Scientist: Which surface does this antibody Fv cover on its target, small ribosomal subunit protein uS10 from Acinetobacter baumannii?

The target is: MSNQRIRIRLKSFDHRLIDQSAQEIVETAKRTGAQVCGPIPMPTRIERFNVLTSPHVNKDARDQYEIRTYKRLIDIVQPTDKTVDALMKLDLAAGVDVQIALG

The starting Fv is: VH: QVQLQQSGPRLVRPSQTLSLTCAISGDSVSAGFTSWSWIRQSPSRGLEWLGRTQYRGSWKNYYAVSVKSRITVNPDTSRNQFTLQLNSVTPEDTALYYCARADSVVTFISNFDYWGQGTLVTVSS VL: QSALTQPASVSGSPGQSITISCTGTSSDGVDLDEVSWYQQHPDKAPKVLLYDVSKRASGVSSRFSGSKSGNTASLTISGLQAEDQADYHCSSIAMGNRFVFGGGTKLTVL

This is the structural model for those sequences.
Amino acid sequence: MSNQRIRIRLKSFDHRLIDQSAQEIVETAKRTGAQVCGPIPMPTRIERFNVLTSPHVNKDARDQYEIRTYKRLIDIVQPTDKTVDALMKLDLAAGVDVQIALG
Amino acid sequence: QVQLQQSGPRLVRPSQTLSLTCAISGDSVSAGFTSWSWIRQSPSRGLEWLGRTQYRGSWKNYYAVSVKSRITVNPDTSRNQFTLQLNSVTPEDTALYYCARADSVVTFISNFDYWGQGTLVTVSS
Amino acid sequence: QSALTQPASVSGSPGQSITISCTGTSSDGVDLDEVSWYQQHPDKAPKVLLYDVSKRASGVSSRFSGSKSGNTASLTISGLQAEDQADYHCSSIAMGNRFVFGGGTKLTVL
């Protein structure tokens, strides 16, 4: 393995935004000469919950909702100094959480 | 070694702005894989993260939903410090306030590894 | 309301093992793969014990261990000692790059 790698994890409630942001990260890293592995989809977290629909509602009458959290992992292998600088300056769409780790 | 030194008033009147300062030694407020947070603690509410500032090519701020309309966290690179401003305070803002550092060098997880000494702030007439 | 729920208190006798739970709600997108645990003695700032669910911070005894199952993370303290009497807090990251803390658990060593 190379001496250094940058690991990037994305989270979003919107699968379109996360894939767009992942592509932007990959393209940015490649332009700086780094090798990129991914984006790798991680298991989607799904949470379901019930909401009562009326103050006078029958206890059994409910709406069910779900929230999906999408995750992507990107490994950047052999990053250059330009790679680190470019990724630190990258602005991604609102609604996508980015976590960056070294090694 | 990293040290965080807090300063600011201990008594603030309702409707005014609470301002606290956290001075950093042994690290830089603009370090690329760190973040700088304000956290408060009260007997009734426990620990409550309020917000943070971090430098990632540009300054980025994140705030807890409960205070986002009233809070600002500002870095000051020339003095190597960061500040909390919490507007329109009420007695419910009475708490022990901490500043804290988190990093993500080894893992995606940010944990708070260095804490200031704490400042007990009372909001009262 | 905290997005992470902990029991208010737990107790145990010296030498026993105890477990403190931390249960998340995903309405804020809390990620239980990101759980950290803090120990806080009276009049002191919290000190990180575990991060990334189960990894021990530097200098932390192997008596402290962490795990996750479903929507609940757990801190286990084995070989309970008197100095373990403290408050314990879990934390994680919610969507919007926000940190959240659990309500805290007071551990009493009997």

Colleague: Mostly β-strands, including a basic patch, plus a hydrophobic patch where strands meet a helix. All structures and binding effects here come from computational prediction, not measurement. HC and LC mark the binder's heavy and light chains, unprefixed residues are the target's, and numbering is sequential along each chain.

Scientist: What do HC Thr107Gly in CDR-H3 and LC Ile93Tyr in CDR-L3 do?

Colleague: They are predicted to boost binding, making this mutant the current lead. LC Ile93 only grazes Gln99, whereas tyrosine lies against Lys11, Asp97 and Gln99 and hydrogen-bonds to Asp97. HC position 107 stays marginal, though neither substitution is tested alone.

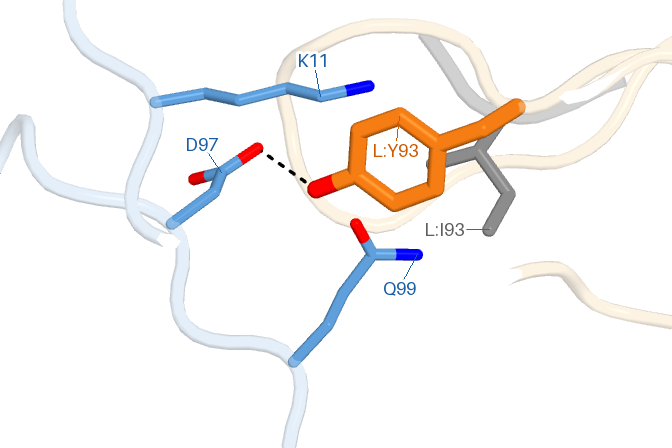
LC Ile93Tyr beside Lys11, Asp97 and Gln99, with the old side chain gray, the new orange and target residues blue. In every panel, a dashed line is a polar contact in that particular model; the description keeps to bonds found in a majority of the models.

Scientist: And HC Gly107Ile?

Colleague: It ranks worse than the current lead. Isoleucine reaches Val98 and Gln99, but HC Phe33 and HC Ser104 lose contacts with Ile100. Its bulk may displace neighboring residues.

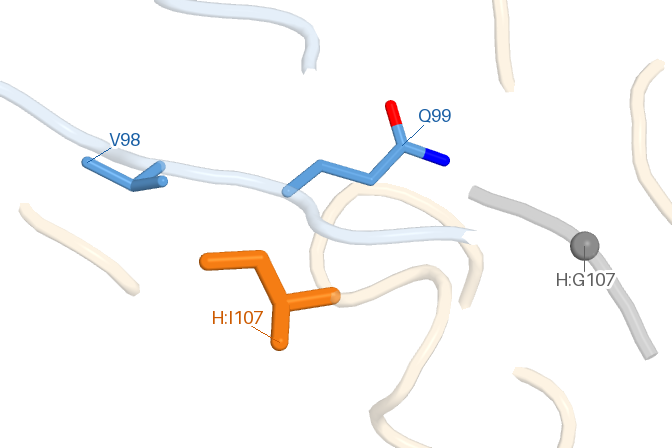
HC Gly107Ile near Val98 and Gln99, with the old binder laid onto the new pose.

Scientist: What about LC Met95Gln with LC Asn97Arg, in CDR-L3?

Colleague: That is predicted to be strongly deleterious. In the current lead, LC Met95 nestles against Lys11, Ser12, Phe13 and Asp97, and LC Asn97 makes a backbone hydrogen bond to Asp97. The mutant cannot be placed reliably, so its contacts are unknown.

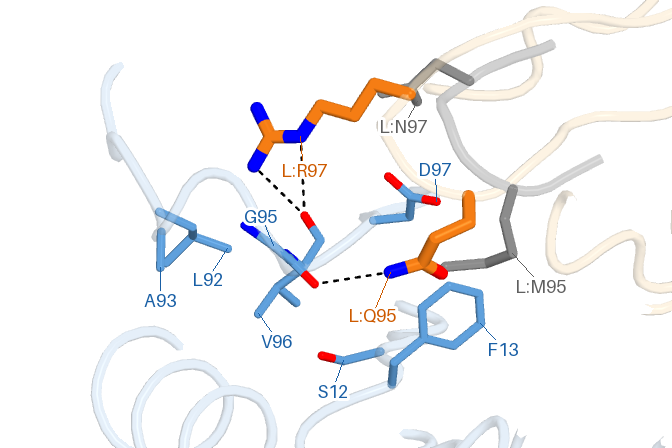
LC Met95Gln and LC Asn97Arg near Ser12, Phe13 and Asp97.

Scientist: HC Phe33Tyr in CDR-H1 with LC Glu34Asp in CDR-L1?

Colleague: This mutant ranks far worse, with no dependable pose. HC Phe33 sits among Met88, Ile100 and Leu102, while LC Glu34 forms salt bridges with Arg9 and Lys11. Burying a hydroxyl or shortening the acid's reach could each be costly.

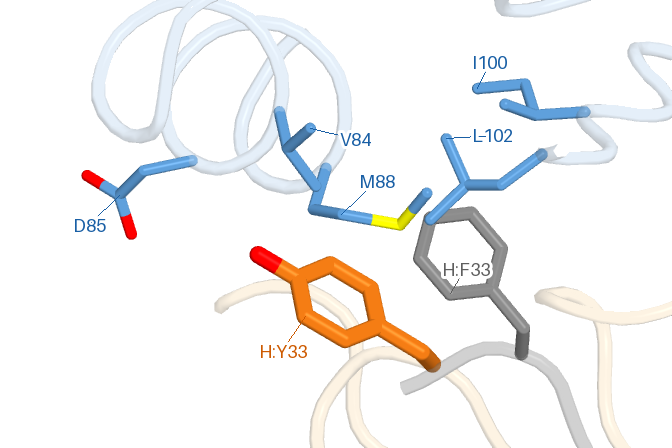
HC Phe33Tyr near Met88, Ile100 and Leu102.

Scientist: How about HC Phe108Glu in CDR-H3 with LC Met95Glu?

Colleague: They are predicted to destabilize the complex greatly, leaving its geometry uncertain. HC Phe108 normally covers Arg7, Ile8, Arg9 and Ala101. Both substitutions put charge where a hydrophobic side chain sits, probably sacrificing packing.

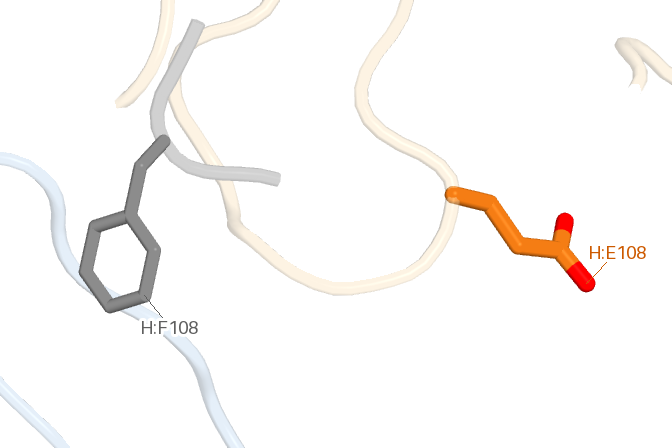
HC Phe108Glu, with the old binder laid onto the new pose.

Scientist: What of HC Gly32Leu in CDR-H1 with HC Ser104Gly in CDR-H3?

Colleague: The mutant is a better predicted binder and becomes the current lead. Leucine rests against Met88, which glycine hardly reaches. HC position 104 trades a hydrogen bond to Ile100's backbone for a backbone-to-backbone bond with Leu102. Either could contribute.

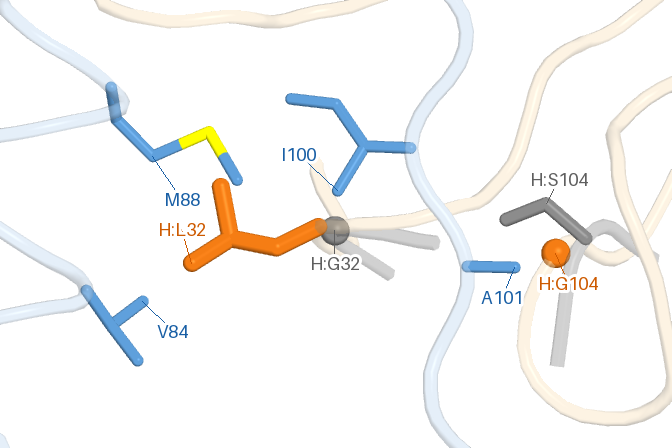
HC Ser104Gly and HC Gly32Leu near Val84, Met88, Ile100 and Ala101.

Scientist: And HC Ile109Asp in CDR-H3 with LC Val30Gly in CDR-L1?

Colleague: The pair is predicted to be beneficial and is kept. The contacts don't explain why: HC position 109 still only brushes Ile100, and LC position 30 retains its backbone hydrogen bond to Arg45.

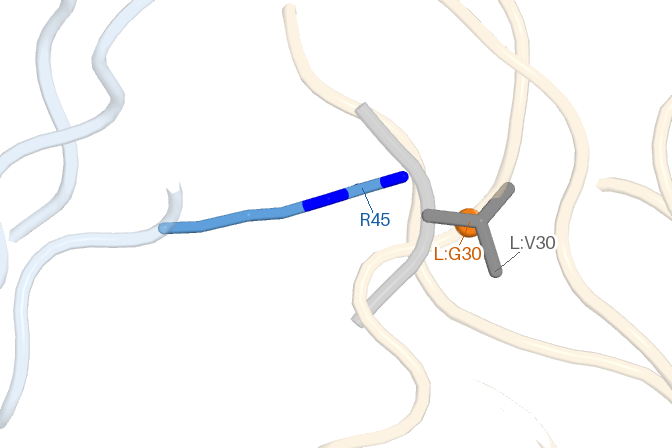
LC Val30Gly beside Arg45.

Scientist: HC Ala31Gly in CDR-H1 with HC Asn111Thr in CDR-H3?

Colleague: This ranks better, and both carry forward. Neither position contacts the target consistently, before or after. The effect may be indirect, since HC Phe33 gains Ile6, HC Val105 gains packing with Leu102, and HC Phe108 gains Leu73.

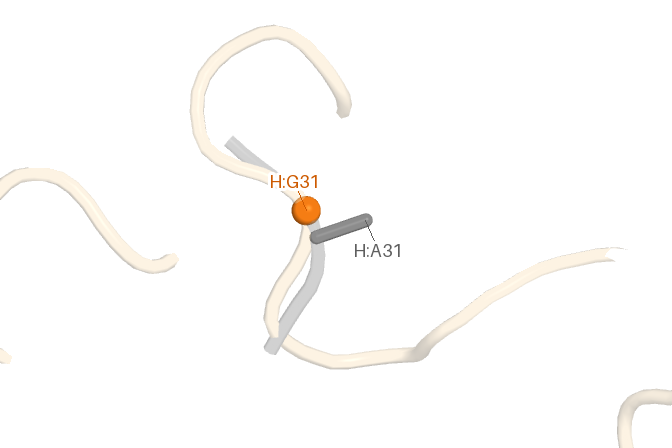
HC Ala31Gly, with no target residue close enough to draw.

Scientist: What happens with the reversions HC Gly104Ser and LC Gly30Val?

Colleague: They are predicted to diminish binding, so the glycines stay. Serine adds contacts along Ile100 to Leu102, but valine loses the backbone bond to Arg45, and HC Phe108 loses Ile8. Glycine may let one or both loops settle better.

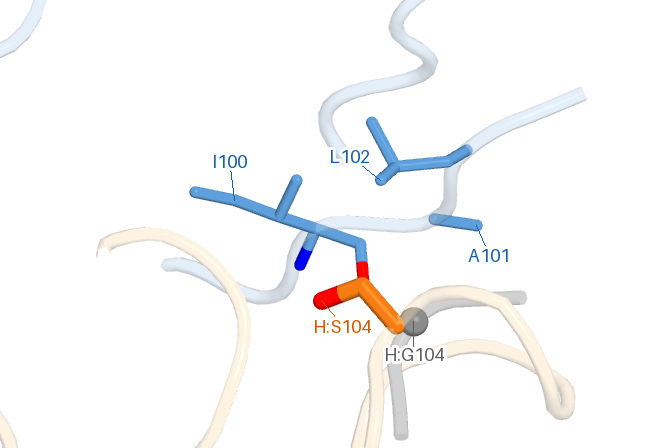
HC Gly104Ser beside Ile100, Ala101 and Leu102.

Scientist: And HC Asp109Pro?

Colleague: It is a poorer predicted binder. In the current lead, HC Asp109 now forms a backbone-to-backbone hydrogen bond with Ile100, which proline scarcely contacts. Proline's rigid ring and missing amide hydrogen plausibly prevent that pairing.

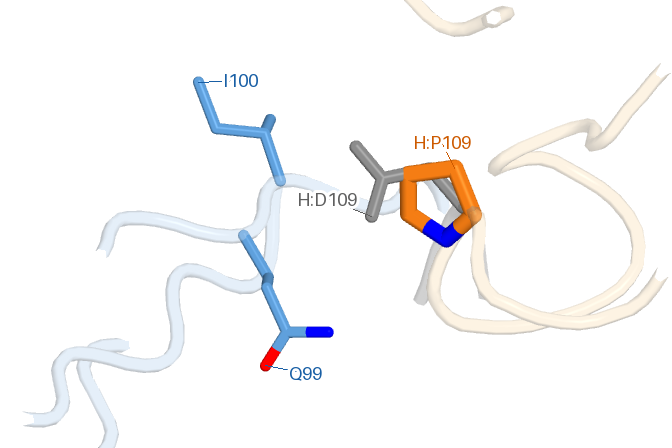
HC Asp109Pro beside Gln99 and Ile100.

Scientist: How does HC Leu32Met fare with LC Ser27Arg in CDR-L1?

Colleague: The pair is predicted to be neutral and isn't kept. Methionine retains Met88 and adds Val84. Arginine lies against Glu47 and Ile67, giving up a backbone bond to Glu47 and contact with Phe49. Gains and losses may cancel.

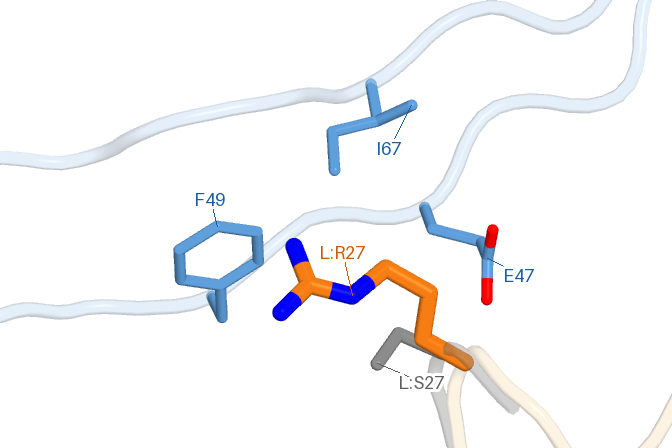
LC Ser27Arg near Glu47, Phe49 and Ile67.

Scientist: LC Glu34Gln with LC Tyr93Thr?

Colleague: It ranks about the same, so the current lead stands. Glutamate's salt bridges and tyrosine's packing disappear, but glutamine stays against Arg9 and both new residues hydrogen-bond to Lys11. Charge at LC position 34 seems dispensable in this combination.

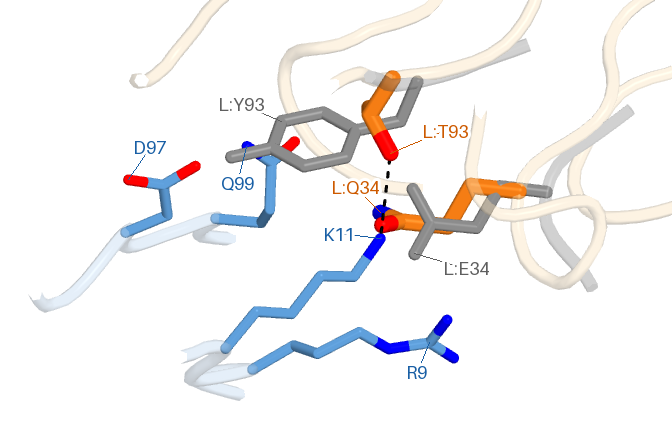
LC Glu34Gln and LC Tyr93Thr near Arg9, Lys11, Asp97 and Gln99.

Scientist: What about HC Phe108Met with HC Asp109Thr?

Colleague: Predicted binding diminishes sharply. The ring spans Arg7 to Arg9, Leu73 and Gln99 to Ala101, whereas methionine finds no lasting contact. Threonine meets Ala101 but loses the Ile100 backbone bond. Hydrophobicity alone may not replace the ring, though both substitutions could share the blame.

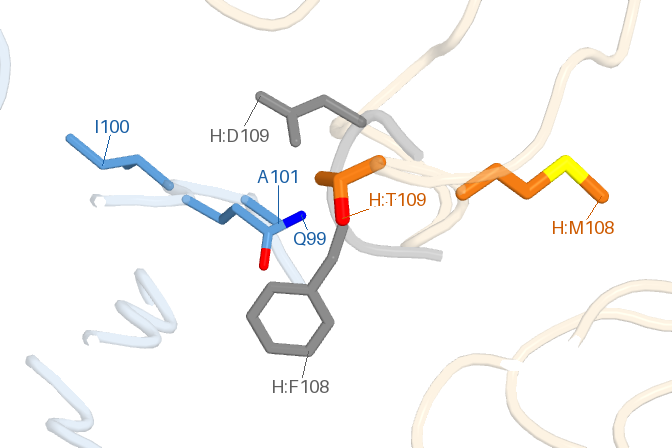
HC Phe108Met and HC Asp109Thr near Gln99, Ile100 and Ala101, with the old binder laid onto the new pose.

Scientist: And LC Met95Lys alone?

Colleague: It ranks far worse, without a trustworthy pose. Methionine fits against Lys11, Ser12, Phe13, Thr69 and Asp97. Since mutants carrying glutamine or glutamate here also fare badly, this site probably prefers a nonpolar side chain.

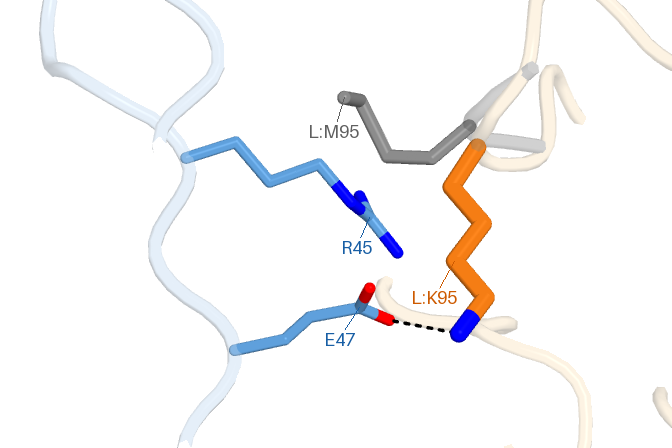
LC Met95Lys near Arg45 and Glu47, with the old binder laid onto the new pose.

Scientist: LC Asp31Gln in CDR-L1 with LC Asn97Lys?

Colleague: Together they are predicted to be slightly deleterious. Glutamine replaces salt bridges to Lys11 and Lys71 with packing and a hydrogen bond, respectively. Lysine keeps the backbone bond to Asp97 but loses the side-chain one. The surviving contacts may limit the damage.

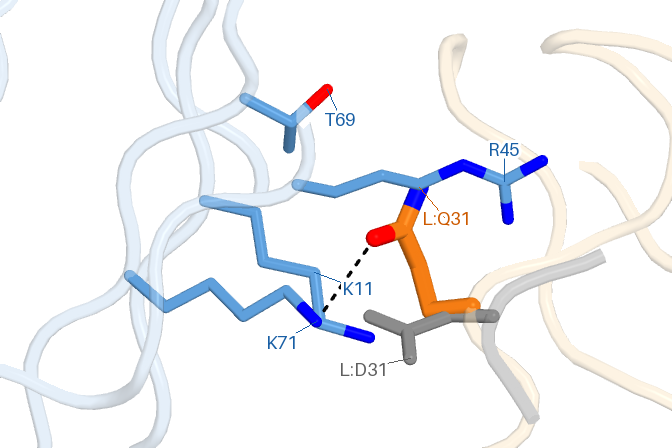
LC Asp31Gln among Lys11, Arg45, Thr69 and Lys71.

Scientist: What does LC Asp31Trp do?

Colleague: It ranks slightly better and becomes the current lead. Tryptophan forfeits aspartate's salt bridges but spreads across Lys11, Arg45, Thr69 and Lys71, and long basic side chains often suit aromatic rings. New salt bridges, LC Glu34 to Lys71 and LC Asp52 to Arg9, may also compensate.

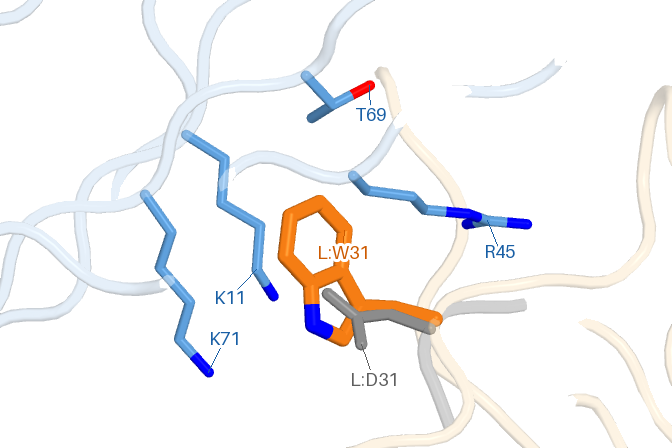
LC Asp31Trp among Lys11, Arg45, Thr69 and Lys71.

Scientist: HC Phe33Gly with HC Gly104Leu?

Colleague: They are predicted to destabilize the complex. Glycine loses the ring's contacts with Ile6, Ile100 and Leu102. Leucine reaches Met88, Ile100 and Leu102, but the pose shifts and HC Phe108 leaves Arg7 and Ile8. Covering this patch from another loop apparently doesn't compensate.

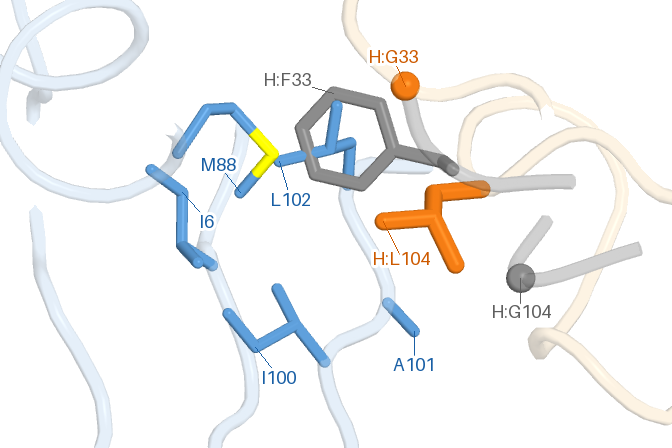
HC Gly104Leu and HC Phe33Gly near Ile6, Met88, Ile100 and Leu102.

Scientist: And LC Trp31Asp with LC Asn97Lys?

Colleague: That mutant is a poorer predicted binder. Aspartate recovers its salt bridges to Lys11 and Lys71, but tryptophan's broad coverage and the bridges that accompany it vanish. LC position 97 again loses its side-chain bond to Asp97, which may add to the cost.

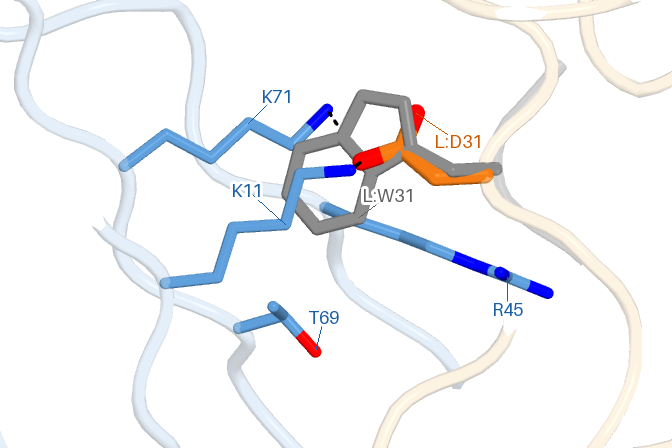
LC Trp31Asp among Lys11, Arg45, Thr69 and Lys71.

Scientist: Which design is best overall?

Colleague: The current lead, carrying HC Ala31Gly, Gly32Leu, Ser104Gly, Thr107Gly, Ile109Asp and Asn111Thr in the heavy chain, and LC Val30Gly, Asp31Trp and Ile93Tyr in the light. It ranks far better than the start, with a confidently predicted interface.

Its sequence is: VH: QVQLQQSGPRLVRPSQTLSLTCAISGDSVSGLFTSWSWIRQSPSRGLEWLGRTQYRGSWKNYYAVSVKSRITVNPDTSRNQFTLQLNSVTPEDTALYYCARADGVVGFDSTFDYWGQGTLVTVSS VL: QSALTQPASVSGSPGQSITISCTGTSSDGGWLDEVSWYQQHPDKAPKVLLYDVSKRASGVSSRFSGSKSGNTASLTISGLQAEDQADYHCSSYAMGNRFVFGGGTKLTVL

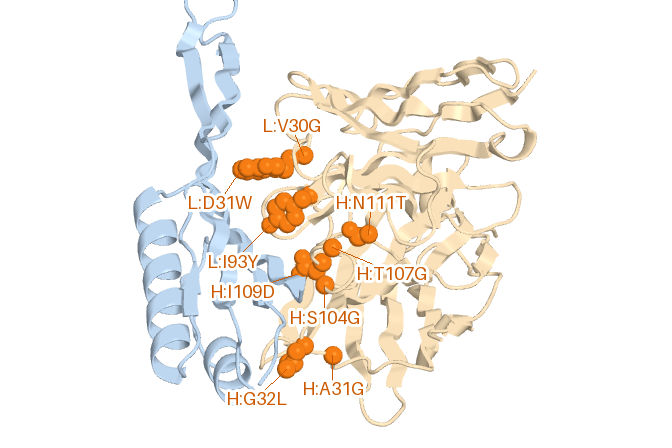
The final complex, with the target pale blue, the binder pale orange and side chains that differ from the start as orange spheres.

Scientist: So what does this target want from a binder?

Colleague: The predictions favor nonpolar anchors: HC Phe108 across the strands, HC Phe33 against Ile6, Ile100 and Leu102, and LC Met95 beside Phe13, supported by HC Leu32 on Met88. On the basic patch they favor glutamate's length at LC position 34 and, slightly, tryptophan at LC position 31. LC Tyr93 and LC Asn97 supply hydrogen bonds to Asp97, though threonine can replace the tyrosine alongside LC Gln34.

They also favor glycine at HC positions 104 and 107 and LC position 30, largely on evidence from paired substitutions. They disfavor isoleucine at HC position 107, proline at HC position 109, polar or charged residues at LC position 95, and every combination tried that replaces either anchoring phenylalanine.